# Minibinder variants against TrpR YerC/YecD

The binder covers a mostly helical surface of TrpR YerC/YecD from Candidatus Borkfalkia. Small serine and alanine side chains occupy the middle, bordered by a tyrosine and an isoleucine on one side and a run of basic residues on another.

Target sequence, possibly one domain of the protein: MKESDKMLDILYATILNCKTKEDAAALLADLCTYQEIEQMAQRAAAAKLLSEGKTYAEIIEQTGISSATLSRVSKELHRGHGGYARCLPGDEGGA

Starting design, a 90-residue minibinder: SSPPEREILQAQIDELDKKIEFLEAIMEPFANQAAEAQEEVEELEGEGAGEDDPIVQTLRQIIKTLDGIIFPYLLQIDEHYNKIEALKAQ

This is the structural model for those sequences.
């Protein structure tokens, strides 16, 4: 068993222990630089807007994401690992 | 739908998927170049370069040009995904 697999299991279990927004914010602040958090937040926001049917131009204007990064977000959303599809927040209209 | 109709719909989806893959392959070197230029900007800014630094200005112009090249391909990919979703809804 690879040592990197054990470290990944620790990471995943740590993420799963977050129960509140405050837990997630504190964990990300401990694990990541501010710039890394901003980049992740931008990608998640862009993915959410894509899933809502916004145009690529609207997404760039609203999030400031580059075309290069948006192409990668779009590729992962449509043909990636399924993480965005399973984990992005749902439609807030009925919640 | 019947098995022959379903085969026709799947072939249409497969053709659109191939068009998307082709467009992504065209964009990939430009997207990689834009990402590399952005990393250089961030490194220079982390070393204290200002917005008026001529190297930073040149890199930002390169990124802007590359984004302009990429954007029309993104629009075509978006259109193809919309067609795929419409076919899957049949």
């Amino acid at each position: 068993m690879k040592e990197s697999d054990k470290m990944l299991d620790i990471l995943y279990a740590t993420i799963l222990n977050c129960k509140t927004k405050e837990d997630a914010a504190a964990l990300l602040a401990d694990l990541c630089t501010y710039q890394e958090i901003e980049q992740m937040a931008q990608r998640a926001a862009a993915a959410k807007l894509l899933s809502e049917g916004k145009t690529y131009a609207e997404i760039i204007e609203q999030t400031g994401i580059s075309s290069a990064t948006l192409s990668r977000v779009s590729k992962e959303l449509h043909r990636g690992h399924g993480g965005y599809a399973r984990c992005l927040p749902g439609d807030e209209g009925g919640a | 739908s019947s098995p022959p109709e379903r085969e026709i719909l799947q072939a249409q989806i497969d053709e659109l998927d191939k068009k998307i893959e082709f467009l992504e392959a065209i964009m990939e070197p430009f997207a990689n170049q834009a990402a590399e230029a952005q990393e250089e900007v961030e490194e220079l800014e982390g070393e204290g370069a200002g917005e008026d630094d001529p190297i930073v200005q040149t890199l930002r112009q390169i990124i802007k040009t590359l984004d302009g090249i990429i954007f029309p391909y993104l629009l075509q990919i978006d259109e193809h995904y919309n067609k795929i979703e419409a076919l899957k809804a049949q």

Binder helices 1 and 2 lie against this surface. All structures here are computed, and each outcome is a prediction about binding rather than a measurement. Every mutant carries edits to the binder and is compared with the working design, the best variant up to that point.

## 1. Asp78→Glu

The Asp78→Glu variant is a keeper, predicted to bind far better. On binder helix 2, Asp78 only rests against target Tyr56. Glu78 touches target Thr55 as well and hydrogen-bonds to the Tyr56 backbone, while binder Asp67 gains a hydrogen bond to target Ser67. The extra methylene probably brings the carboxylate within reach of the backbone amide. Glu78 enters the working design.

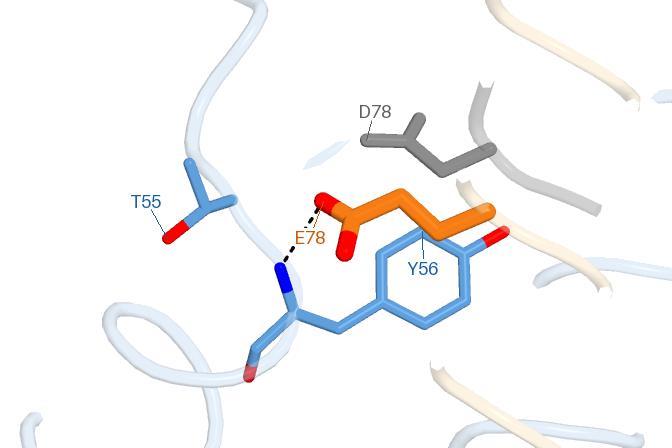
Asp78→Glu beside target Thr55 and Tyr56, with the old side chain gray, the new one orange and target residues blue. These views use one predicted model apiece and draw its polar contacts as dashes; the text follows the consensus of the predictions, so the two can differ.

## 2. Glu42→Ser

The Glu42→Ser variant is expected to bind the target worse. Glu42, on binder helix 1, hydrogen-bonds to target Gln39, whereas serine makes no lasting contact and is presumably too short to span the gap. Glu42 stays.

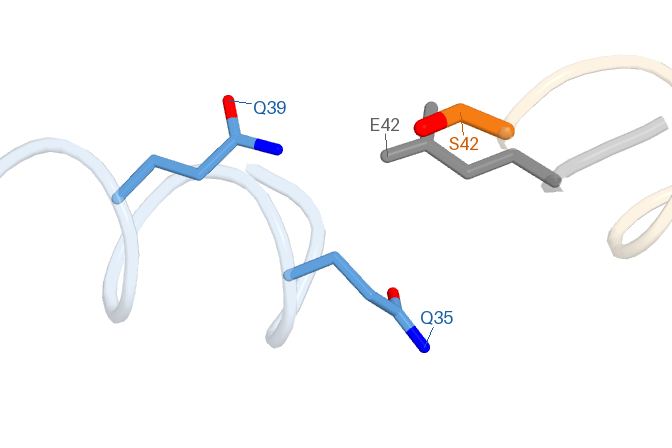
Glu42→Ser with target Gln35 and Gln39.

## 3. Asp67→Leu and Glu78→Asn

Asp67→Leu with Glu78→Asn, against the working design: predicted binding is far worse. The binder cannot be placed reliably, so its new contacts are unknown. Leucine cannot reproduce the hydrogen bonds from binder Asp67 to target Ser67, and asparagine may fall short of the target Tyr56 backbone. Either edit could be responsible, and neither is kept.

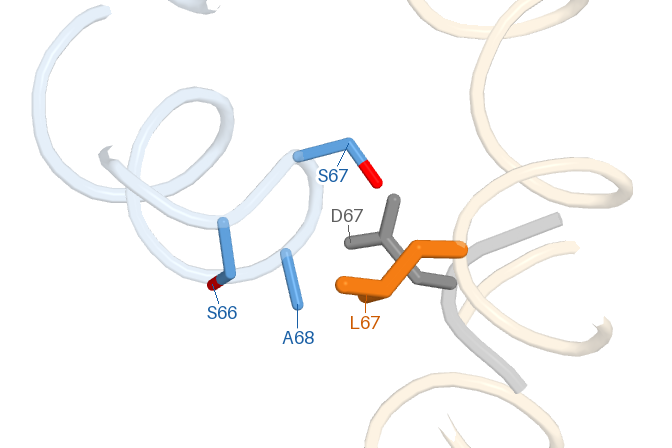
Asp67→Leu with target Ser66, Ser67 and Ala68.

## 4. Glu24→Lys

The Glu24→Lys variant is dropped, as modelled binding is far worse. Glu24, on binder helix 1, lies against target Lys75 and forms a salt bridge with target Arg79. The mutant yields no dependable complex. Repulsion is a likely cause, since a positive charge now faces basic neighbors.

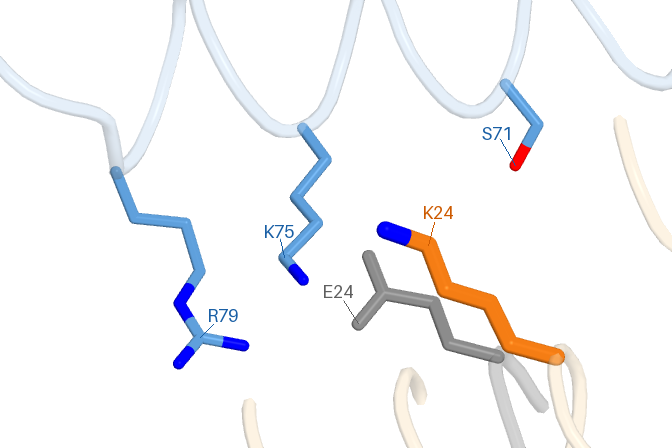
Glu24→Lys with target Ser71, Lys75 and Arg79.

## 5. Glu78→Phe

The Glu78→Phe variant is predicted to bind far worse. The ring lies against target Lys54, Thr55 and Tyr56, but the backbone hydrogen bond is gone. Elsewhere, binder Asp17 pairs with target Arg79 and binder Met27 meets target Ser71, while binder Glu24 and Phe71 lose their packing against target Lys75 and Ser67, respectively. Nonpolar contact apparently cannot replace the hydrogen bond, and Glu78 stays.

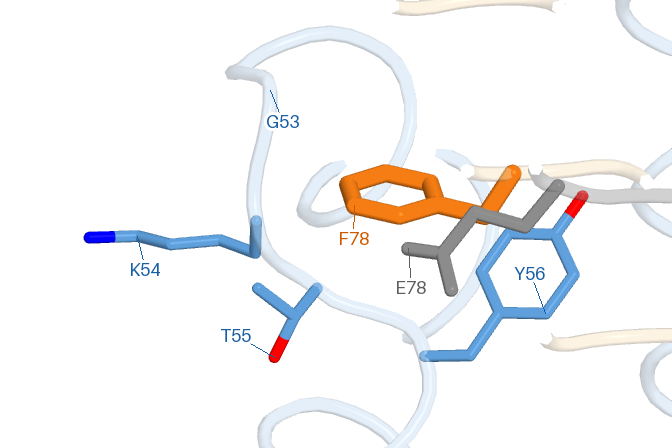
Glu78→Phe with target Gly53, Lys54, Thr55 and Tyr56.

## 6. Leu74→Phe

Leu74→Phe, against the working design: computed binding is far worse. Leu74, on binder helix 2, nestles among target Tyr56, Ser67, Leu70 and Ser71. Phenylalanine is also hydrophobic, but its rigid ring may be too large for this space. No trustworthy structure is available to check that, and Leu74 stays.

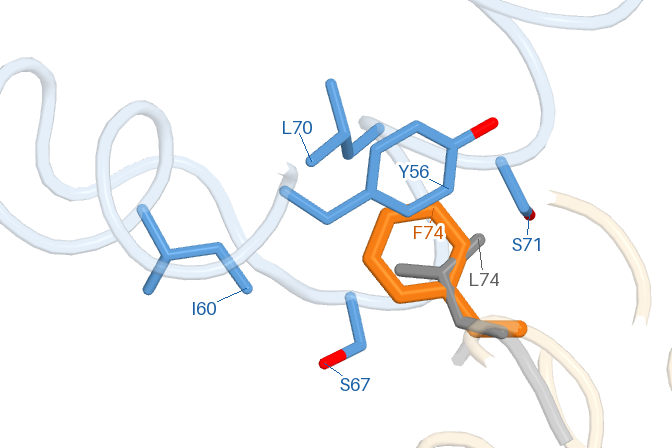
Leu74→Phe among target Tyr56, Ile60, Ser67, Leu70 and Ser71.

## 7. Glu78→Arg

The Glu78→Arg variant is discarded, with far worse predicted binding and no settled position on the target. Glutamate can accept a hydrogen bond from the backbone of target Tyr56. Arginine is a longer, positively charged donor, so it probably cannot fill that role.

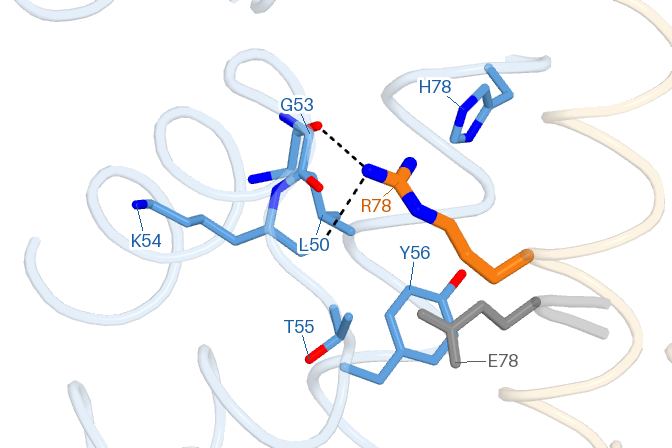
Glu78→Arg with nearby target residues, including Lys54, Thr55 and Tyr56.

## 8. Glu42→Gln and Leu74→Gln

The variant with Glu42→Gln and Leu74→Gln is expected to bind far worse, and its placement is uncertain. Binder Gln42 could in principle still hydrogen-bond to target Gln39, whereas binder Gln74 puts a polar amide where leucine was packed. The latter looks more costly, but the edits are not tested separately. Both are dropped.

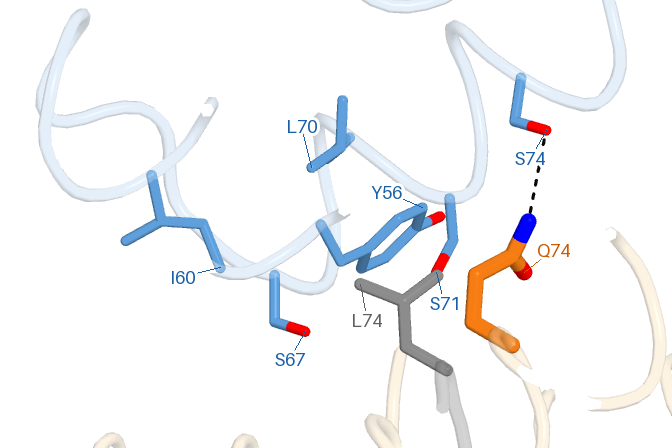
Leu74→Gln amid target residues including Tyr56, Ser67, Leu70 and Ser71.

## 9. Glu24→His

Glu24→His, against the working design: modelled binding is worse. Histidine still touches target Lys75 but loses the salt bridge to target Arg79. That arginine pairs with binder Asp17 instead and loses its hydrogen bond to binder Tyr81. Together with the lysine mutant, this suggests that binder position 24 prefers negative charge to a largely neutral ring, with positive charge least favored. Glu24 stays.

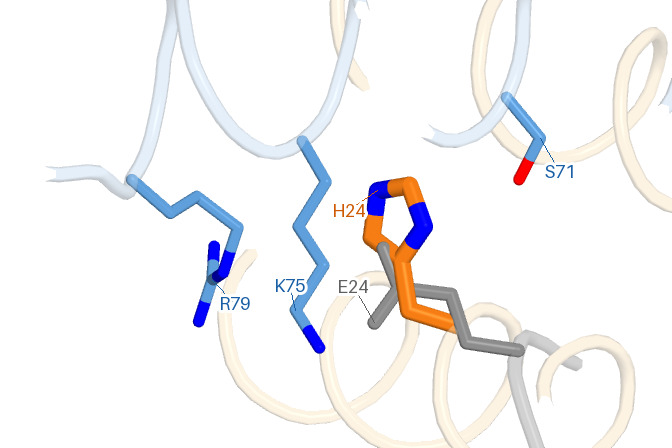
Glu24→His with target Ser71, Lys75 and Arg79.

## 10. Tyr81→Ser

The Tyr81→Ser variant is dropped, predicted to bind far worse. Tyr81, on binder helix 2, leans on target His78 and hydrogen-bonds to target Arg79. Serine retains a hydroxyl but holds neither contact, which suggests that the ring's reach and surface matter.

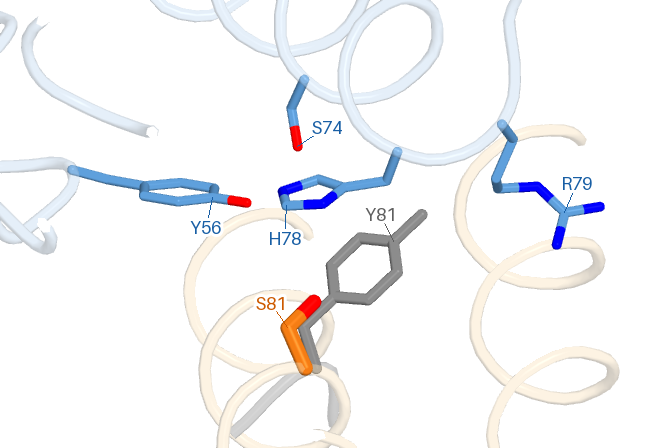
Tyr81→Ser with target Tyr56, Ser74, His78 and Arg79.

## 11. Asp17→Tyr

The Asp17→Tyr variant is expected to bind the target better. In the working design, Asp17 on binder helix 1 has no persistent partner. Tyr17 lies against target Arg79, and binder Tyr81 now packs against that arginine too. Aromatic rings suit arginine's flat guanidinium group and aliphatic stem, which may explain the gain. Tyr17 is carried forward.

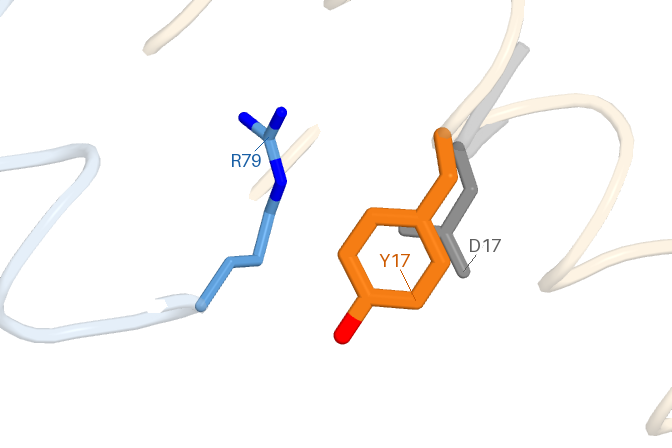
Asp17→Tyr with target Arg79.

## 12. Ile70→Gln and Phe71→Tyr

Ile70→Gln with Phe71→Tyr, against the working design: predicted binding is better. On binder helix 2, Ile70 sits against target Ser67 and Ala68, which Gln70 only grazes. Binder Tyr71 keeps the phenylalanine's contact with target Ile60. Target Ser67 gains packing from binder Met27 and loses it from binder Asp67. These contacts do not clearly explain the gain, and neither edit can be credited alone. Both are carried forward.

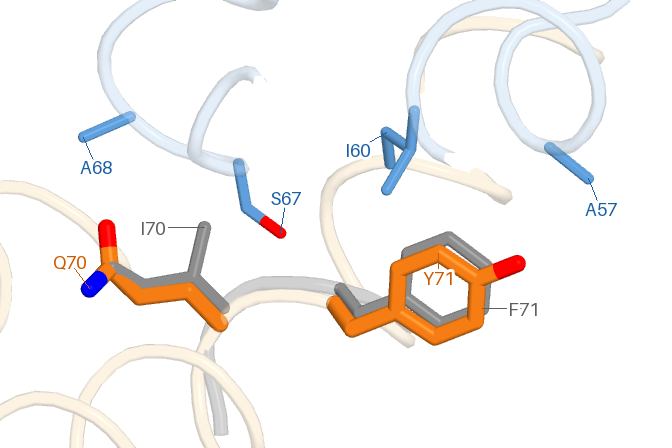
Ile70→Gln and Phe71→Tyr with target Ala57, Ile60, Ser67 and Ala68.

## 13. Asp67→Tyr

The Asp67→Tyr variant is set aside, as computed binding is far worse. Asp67, on binder helix 2, hydrogen-bonds to the backbone and side chain of target Ser67. Tyrosine trades this for packing against target Ser66, and a new salt bridge from binder Glu24 to target Lys75 does not compensate. A compact carboxylate seems the better match here.

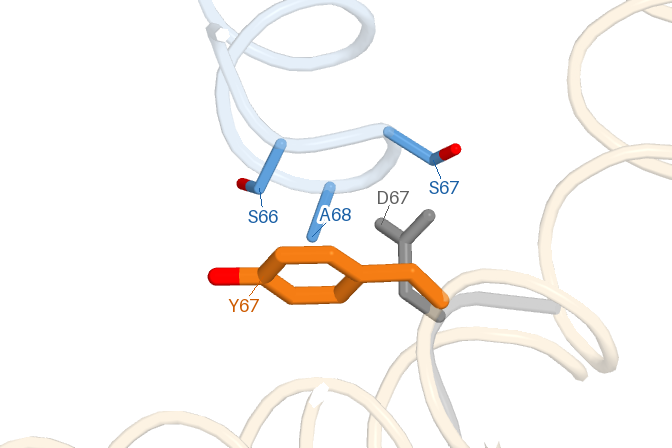
Asp67→Tyr with target Ser66, Ser67 and Ala68.

## 14. Glu85→Ile

The Glu85→Ile variant is predicted to bind about equally well. At this position late in binder helix 2, either side chain merely brushes target His78, which probably explains why the change in chemistry matters so little. The working design keeps Glu85.

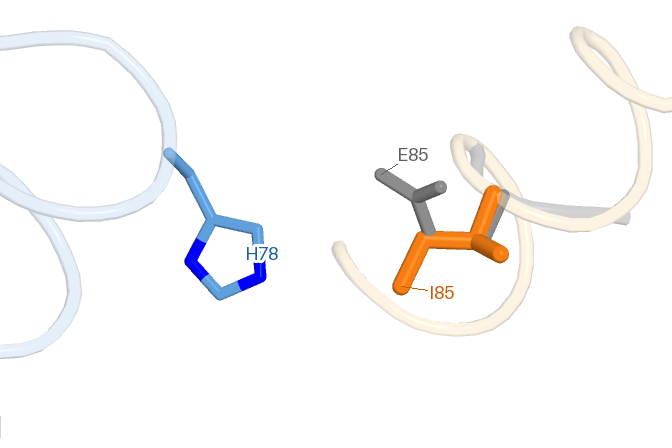
Glu85→Ile with target His78.

## 15. Tyr17→Asp and Glu78→Trp

Tyr17→Asp with Glu78→Trp, against the working design: modelled binding is far worse, and no reliable complex emerges. The first edit removes the favorable ring beside target Arg79. The second removes the carboxylate that bonds to the target Tyr56 backbone. Both plausibly contribute, and neither is kept.

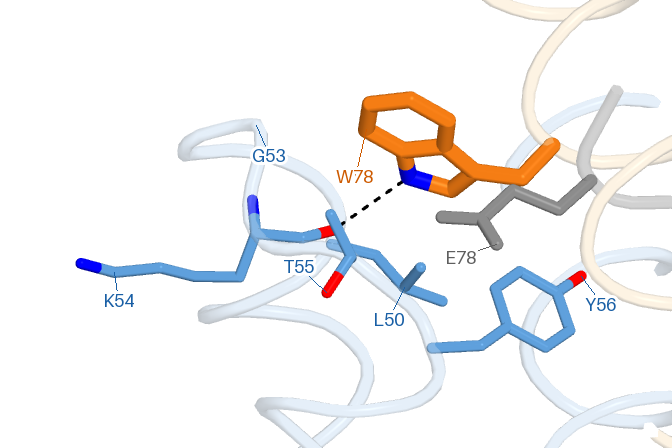
Glu78→Trp with target Leu50, Gly53, Lys54, Thr55 and Tyr56.

## 16. Leu74→Tyr and Glu78→Tyr

The variant with Leu74→Tyr and Glu78→Tyr is dropped, expected to bind far worse. Its contacts cannot be assigned with confidence. Phenylalanine is unfavorable at each position alone, so crowding near target Tyr56 and loss of the hydrogen bond to its backbone are both reasonable suspects.

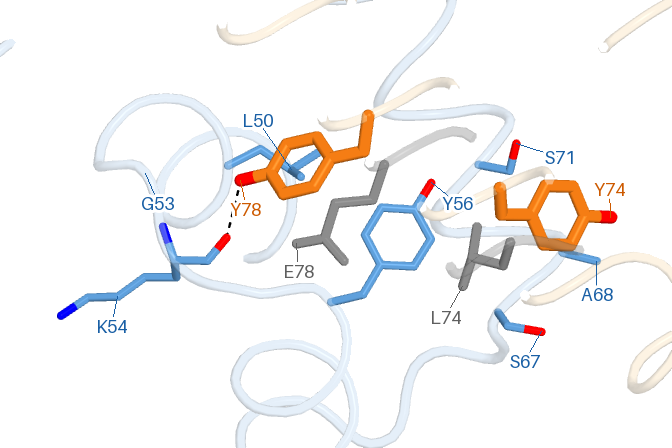
Leu74→Tyr and Glu78→Tyr with target residues including Lys54, Tyr56, Ser67 and Ser71.

## The resulting design

The best of the series is mutant 12: SSPPEREILQAQIDELYKKIEFLEAIMEPFANQAAEAQEEVEELEGEGAGEDDPIVQTLRQIIKTLDGIQYPYLLQIEEHYNKIEALKAQ

It carries Asp17→Tyr, Ile70→Gln, Phe71→Tyr and Asp78→Glu. Its interface is modelled with confidence, and it is predicted to bind far better than the starting design.

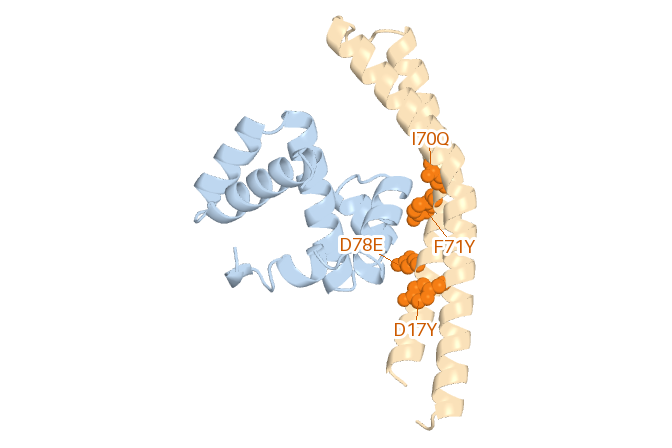
The whole final complex, with the target pale blue, the binder pale orange and the side chains that differ from the start as orange spheres.

## What this target wants

The predictions favor an interface carried mainly by binder helix 2, with a leucine between acidic hydrogen-bond acceptors. Binder Leu74 fits among target Tyr56, Ser67, Leu70 and Ser71. On either side, binder Asp67 bonds to target Ser67, and binder Glu78 reaches the target Tyr56 backbone. Aromatic rings suit the flanks, where binder Tyr71, Tyr81 and Tyr17 meet target Ile60, His78 and Arg79, respectively.

On binder helix 1, the predictions favor glutamate at positions 24 and 42, although neither is among the final model's main contacts. There, target Arg79 pairs with binder Glu21 and target Ser67 touches binder Met27, neither of which is edited in this series.

The changes to avoid in the binder are aromatic bulk at 67, 74 or 78, a shorter or basic side chain at 78, positive charge at 24, and truncation to serine at 42 or 81.